The target is a DUF302 domain-containing protein from Sulfolobales.

Target sequence: MVQVLKSKYDFNTTLSKLESSILSHNMRIVSRVNAQENLAKAGFRIGGNYIFEVFRPDFAYRLFQKDLRMGIEPPLRIYVFESGGEVYVEYFKPSEVFSKWGEEEISRELDKIFDDIVGDALT

Starting binder sequence: SAAEDNREVLRLLAAADWNNPSDDTQREIVEAVIRYALRAGKMSPRKAARGRRRLNEDLASGSKDLDPFWDILLDLIVAGGGEYDDN

Predicted starting complex, target first:
């Protein structure tokens, strides 16, 4: 089940607040995808569309010790998009991402961190 | 024991400031991962020596770029990680 929250901030402010919140929760931003910019280079116009790919090495260590195959999942994503004049933040709970692996302990810790990251950013 | 070494790795990794790790923190983490992996039989002495050398070279350069540390750490974490289990 995907989590989708509406931001009270405009698109760029939402990105800035998410970035600050990710970093303040000691989470590394591994990569970013800015679809709006990518498509603009090709001559297409879309609303704001951005992905933060995030993770932490301590969680990677613990997951890889259990099963290297779970390495397909990190980094995890926080997605920001504009629709109907609104800005939304979307992510899967880490426990839902890792449920197919039977992994609950580590992913529930991540649930709290992700919920706090997004909640703090949108406050 | 290898179990004790693993607990120390977990402690160091959980306590780290991942956005601004000090040189001492980086050395401590890399050494702890290497010590665990060697004792657990999951890393060759040659790979351990290479990891140490790469970190020492990066830190000696005075660079503030953390990408080399991340690359070294990920390489060591994968080397010391669990086996693929097909059951």
């Amino acid at each position: 089940m995907v989590q989708v929250l509406k931001s009270k901030y405009d698109f760029n402010t939402t990105l800035s607040k998410l970035e600050s919140s990710i970093l303040s929760h000691n989470m590394r931003i591994v990569s970013r995808v800015n679809a709006q910019e990518n498509l603009a280079k090709a001559g297409f116009r879309i609303g704001g569309n951005y992905i933060f790919e995030v993770f932490r090495p301590d969680f990677a260590y613990r997951l890889f010790q259990k099963d290297l195959r779970m390495g397909i999942e990190p980094p995890l994503r926080i997605y920001v998009f504009e629709s109907g004049g609104e800005v939304y933040v979307e992510y899967f709970k880490p426990s839902e991402v890792f449920s197919k692996w039977g992994e609950e302990e580590i992913s529930r810790e991540l649930d709290k961190i992700f919920d706090d990251i997004v909640g703090d950013a949108l406050t | 024991s290898a179990a004790e070494d693993n607990r120390e790795v977990l402690r160091l990794l959980a306590a780290a400031d991942w956005n601004n790790p000090s040189d001492d923190t980086q050395r401590e983490i890399v050494e702890a991962v290497i010590r665990y992996a060697l004792r657990a039989g999951k890393m060759s002495p040659r790979k351990a020596a290479r990891g140490r050398r790469r970190l020492n070279e990066d830190l000696a350069s005075g660079s503030k770029d953390l990408d080399p540390f991340w690359d070294i750490l990920l390489d060591l974490i994968v080397a010391g990680g669990g086996e693929y289990d097909d059951n």

None of these binders has been made or tested; all structures and binding effects are predictions.

What happens when the starting binder takes L10→I and L13→R, both in helix 1? Predicted binding is sharply reduced. The original leucines rest against target Y61, with L10 also reaching R62 and L13 reaching D58. The variant cannot be placed reliably on the target, and this step does not separate the two mutations.

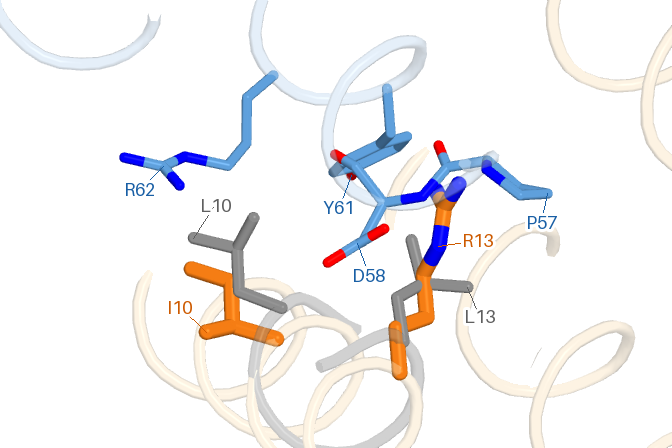
L10→I and L13→R are overlaid on the earlier pose near target P57, D58, Y61 and R62, with old side chains gray, new ones orange and target residues blue. These views use one predicted model apiece and draw its polar contacts as dashes; the text follows the consensus of the predictions, so the two can differ.

How does L13→I fare together with the loop mutation Y84→H? The modelled interaction gets weaker. I13 still meets target D58 and Y61, but H84 loses the tyrosine's contact with target R69. Binder L73 and V78 also lose their contacts with target P57 and F64, respectively. Either mutation could be responsible.

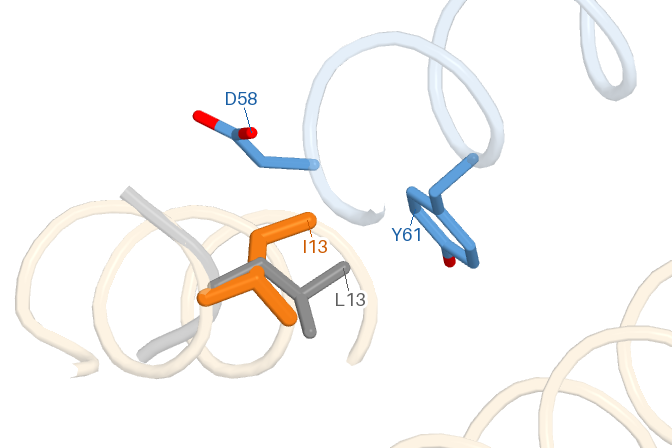
L13→I is shown beside target D58 and Y61.

What does D17→Y do in the loop after helix 1? It is expected to reduce affinity greatly. D17 only grazes target N26, yet the tyrosine variant has no dependable bound structure. So slight a contact does not explain the loss.

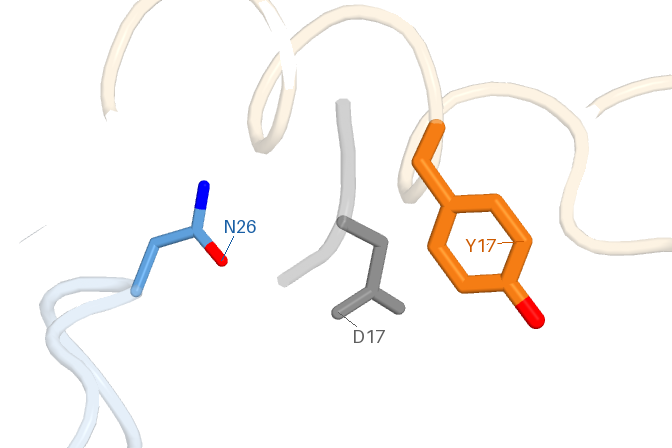
D17→Y is overlaid on the earlier pose near target N26.

What follows from pairing L10→E with L74→M in helix 4? Predicted binding is improved, and this variant becomes the current lead. E10 keeps the contacts with target Y61 and R62, and its negative charge may suit the arginine. Where L74 hardly reaches target F64, the longer, flexible methionine settles against both A60 and F64. Binder G80 gains a backbone hydrogen bond to target Q65, while binder N6 trades its bond to Q65 for packing against Y61. Both mutations are carried forward, and neither can be credited alone.

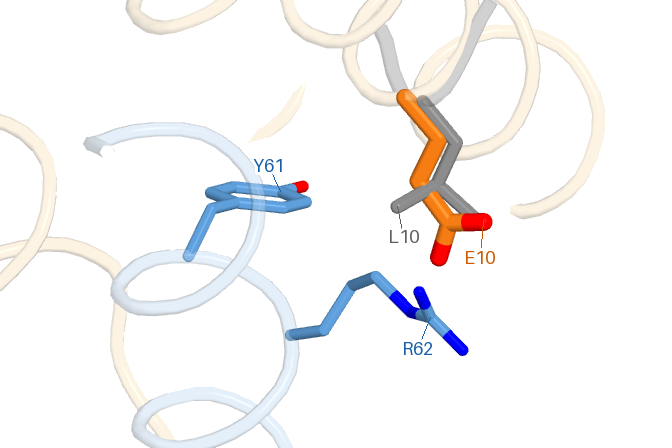
L10→E is shown beside target Y61 and R62.

How does the current lead respond to V9→H in helix 1? The modelled interaction gets much weaker. Histidine touches target Y61 as valine does, but binder N6 and E10 lose their contacts with that ring, and new contacts from binder W18 and I77 do not compensate. The larger, more polar side chain may disturb the fit around Y61.

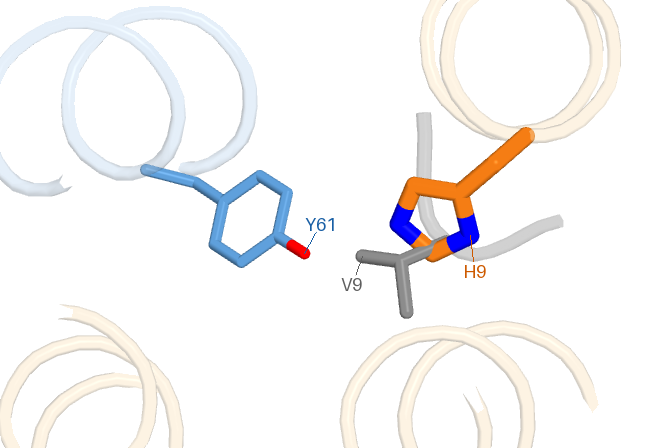
V9→H is shown beside target Y61.

What is the effect of Y84→W? Predicted binding is essentially unchanged, and the current lead keeps Y84. Either aromatic ring lies against target R69, a common pairing with arginine's flat charged group. Binder M74 loses its contact with target F64, at no evident net cost.

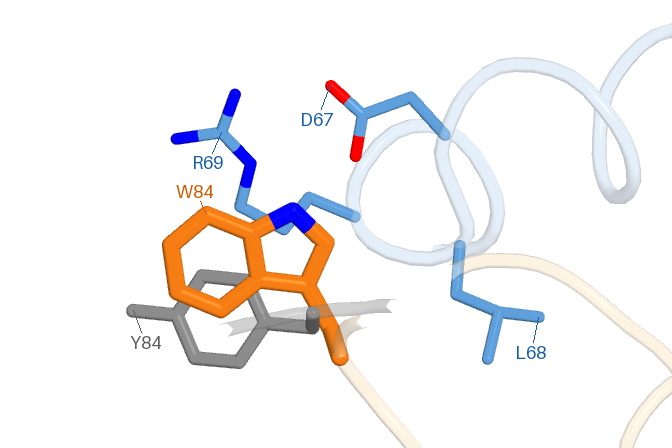
Y84→W is shown with target D67, L68 and R69.

What about N19→W in a loop, combined with I77→F in helix 4? The pair is expected to reduce affinity substantially. W19 still touches target L23 but lacks the asparagine's hydrogen bond to its backbone. F77 retains the contacts with target Y61 and F64, while binder G80, G82 and Y84 lose theirs with target Q65, F64 and R69, respectively. The cost could come from either site.

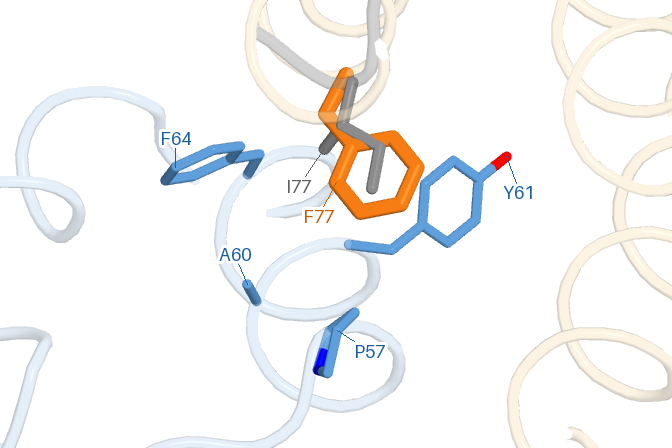
I77→F is shown with target P57, A60, Y61 and F64.

Where does N19→Y take the design when joined by G81→I at the end of helix 4? Predicted binding is greatly reduced. Y19 gives up the hydrogen bond to the backbone of target L23. I81 rests against target F64 and L68, which glycine scarcely reaches, but the backbone bonds from binder G80 and G82 disappear, as does the contact of binder I77 with F64.

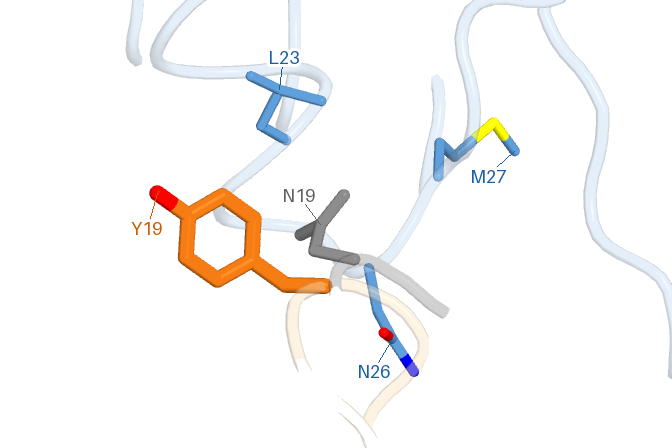
N19→Y is shown with target L23, N26 and M27.

And what does N19→Y do by itself? The modelled interaction gets much weaker. Tyrosine stays against target L23, and the only contact lost is the bond to that residue's backbone. This step suggests that the short amide of asparagine supplies a well-placed hydrogen bond that a bulky ring cannot replace.

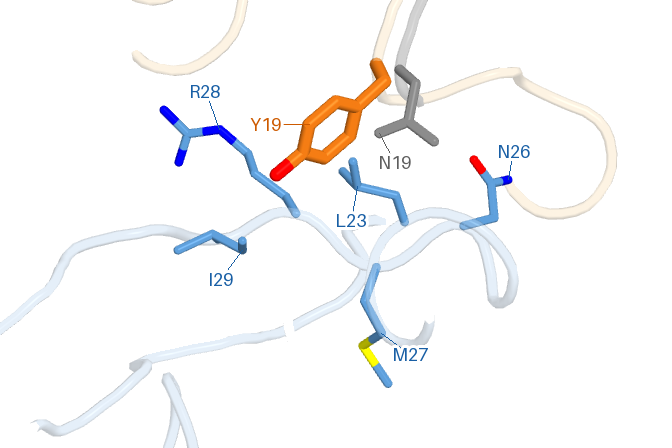
N19→Y is shown with target L23, N26, M27, R28 and I29.

How does I77→L compare with the current lead? Predicted binding is about the same, so I77 stays. Leucine keeps the contact with target Y61 but not F64, and target Q65 gains a hydrogen bond from binder N6 while losing the one from G80. A hydrophobic side chain of the same size appears to be tolerated.

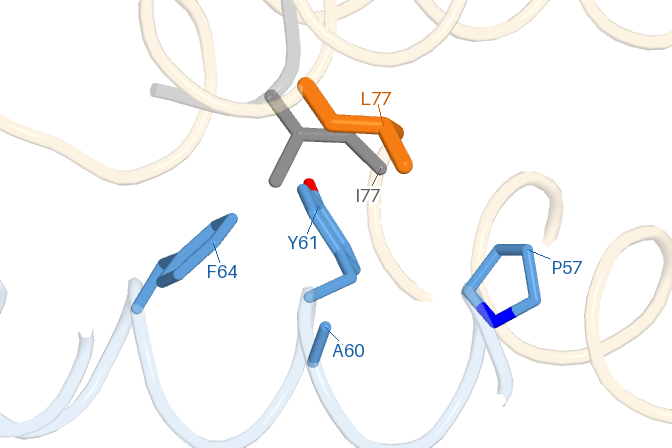
I77→L is shown with target P57, A60, Y61 and F64.

What comes of D67→E in the binder's helix 4? Expected affinity holds roughly steady, and the mutation is not kept. Both acids form a salt bridge with target R28, so the extra length seems to matter little.

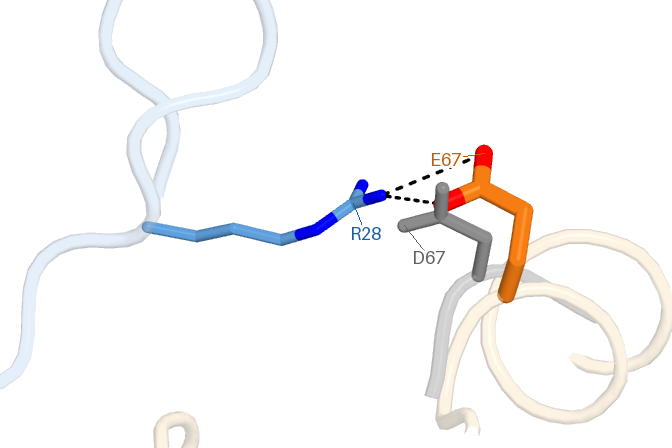
Binder D67→E is shown beside target R28.

What if N6→H in helix 1 accompanies the loop mutation G82→S? The modelled interaction is about as strong as before, leaving the current lead in place. H6 preserves the hydrogen bond and packing with target Y61 and also touches Q65. S82 keeps the backbone bond to target F64 and adds side-chain bonds to the backbones of F64 and L68. Such polar contacts may do little more than replace bonds to water.

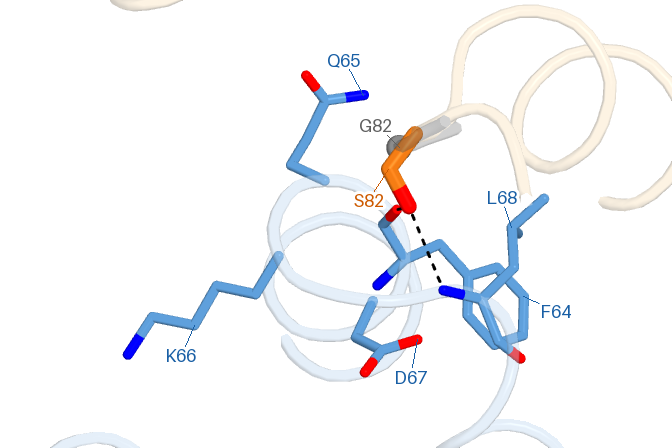
G82→S is shown with target F64, Q65, K66, D67 and L68.

How does the loop mutation A16→L turn out? Predicted binding is reduced by a wide margin. Both residues bond to target N26 through their backbone, so the contacts leave this result unexplained.

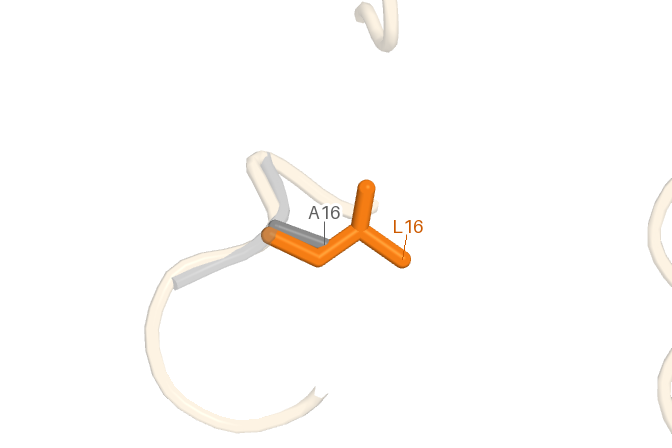
A16→L is shown with no target residue close enough to draw.

What does G80→A do in helix 4? It is expected to enhance affinity, and it joins the current lead. The backbone hydrogen bond to target Q65 persists, and no new contact appears. Alanine favors a helix more than glycine does, so it may steady the segment that presents this bond.

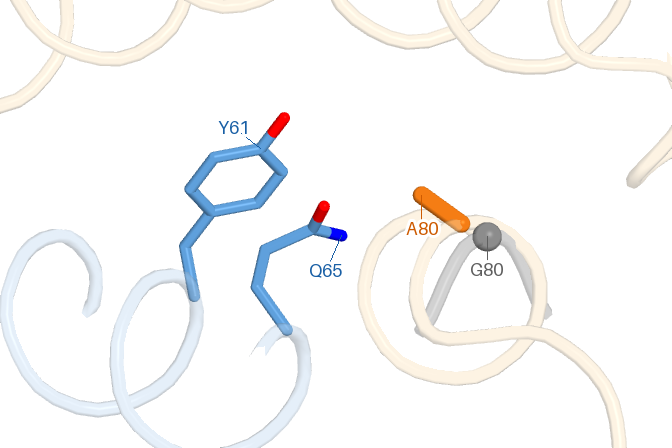
G80→A is shown with target Y61 and Q65.

What is the result of L13→K? The modelled interaction gets far weaker. Leucine lies against target D58 and Y61, whereas the lysine variant yields no trustworthy placement. Although a positive charge might seem a good partner for D58, the position appears to need nonpolar packing instead.

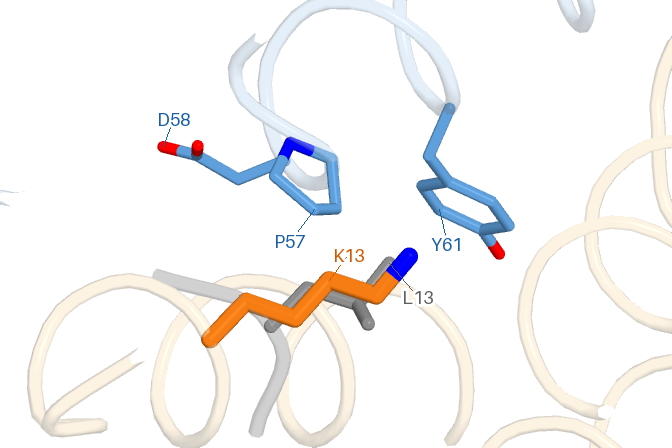
L13→K is overlaid on the earlier pose near target P57, D58 and Y61.

How do E10→V and Y84→F fare together? Predicted binding is reduced. V10 still meets target Y61 and R62, and F84 still meets target R69, so the contacts offer no clear cause. Losing the negative charge near R62 or the tyrosine hydroxyl could matter, but this step cannot tell which.

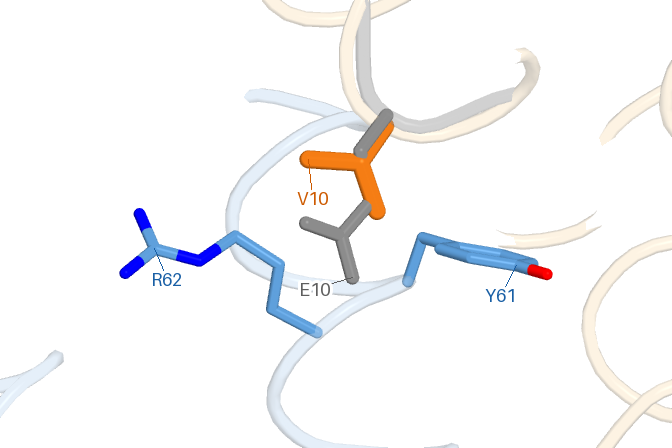
E10→V is shown beside target Y61 and R62.

What happens with Y36→L in helix 2? The mutation is expected to reduce affinity. Tyrosine leans on target Q65 and hydrogen-bonds to it, while leucine merely brushes target Y61. The shorter side chain probably lacks both the reach and the polar tip that this position uses.

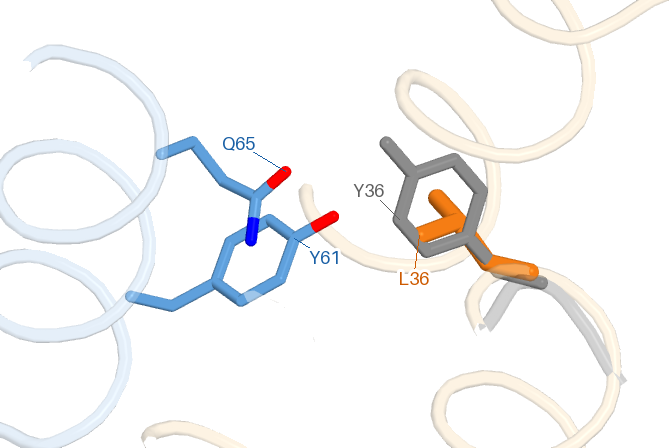
Y36→L is shown with target Y61 and Q65.

How does the current lead respond to L13→S? The modelled interaction gets weaker. Serine keeps the contact with target D58 but loses Y61, as does binder E10. New contacts from binder W18, N19 and I77 do not make up the difference, which suggests that a small polar residue covers Y61 too poorly.

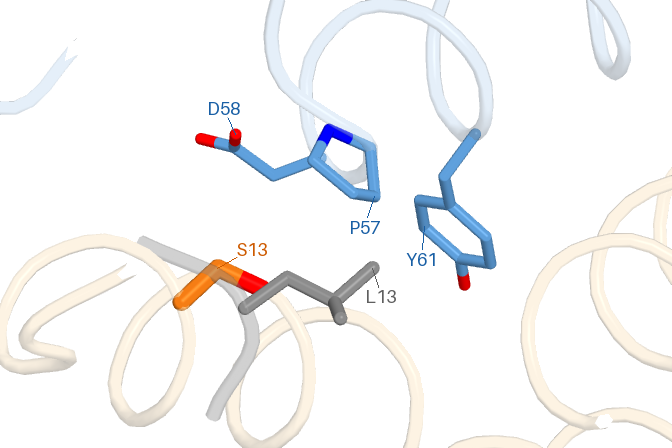
L13→S is shown with target P57, D58 and Y61.

The best design of the series carries L10→E, L74→M and G80→A. Its predicted binding is greatly improved over the start, and its interface is modelled with confidence.

Final binder sequence: SAAEDNREVERLLAAADWNNPSDDTQREIVEAVIRYALRAGKMSPRKAARGRRRLNEDLASGSKDLDPFWDILMDLIVAAGGEYDDN

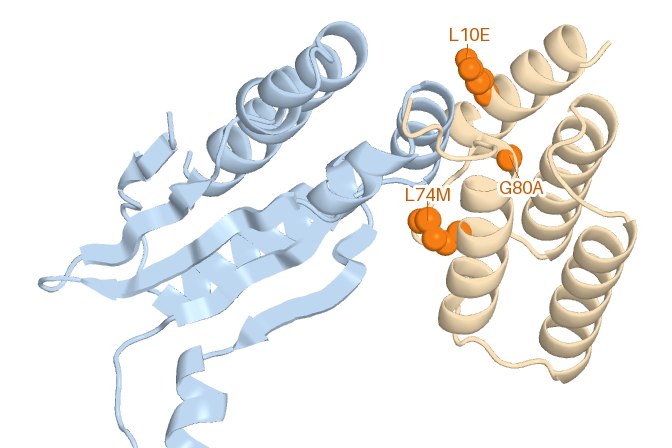
The whole final complex is shown with the target pale blue, the binder pale orange and the side chains that differ from the start as orange spheres.

The predictions favor a binder that covers target P57, Y61 and F64 with well-fitted hydrophobic side chains. On the binder, V9, L13 and I77 surround Y61, W18, W70 and L73 meet P57, and M74, I77 and V78 meet F64. Leucine does best among the residues tried at position 13, while position 77 accepts isoleucine or leucine. Glutamate at 10, beside target R62, and methionine at 74 are favored as a pair, and alanine is preferred to glycine at 80.

Around this core, the models favor asparagine at binder position 19 for the backbone of target L23, and tyrosine at 36 for target Q65. Either acid serves at 67 opposite target R28, and tyrosine or tryptophan at 84 opposite target R69. They argue against lysine or serine at 13, histidine at 9, leucine at 36, and bulky replacements at loop positions 16, 17 and 19. Added contacts do not by themselves raise predicted affinity, so a mutation is best judged by what it preserves as well as by what it adds.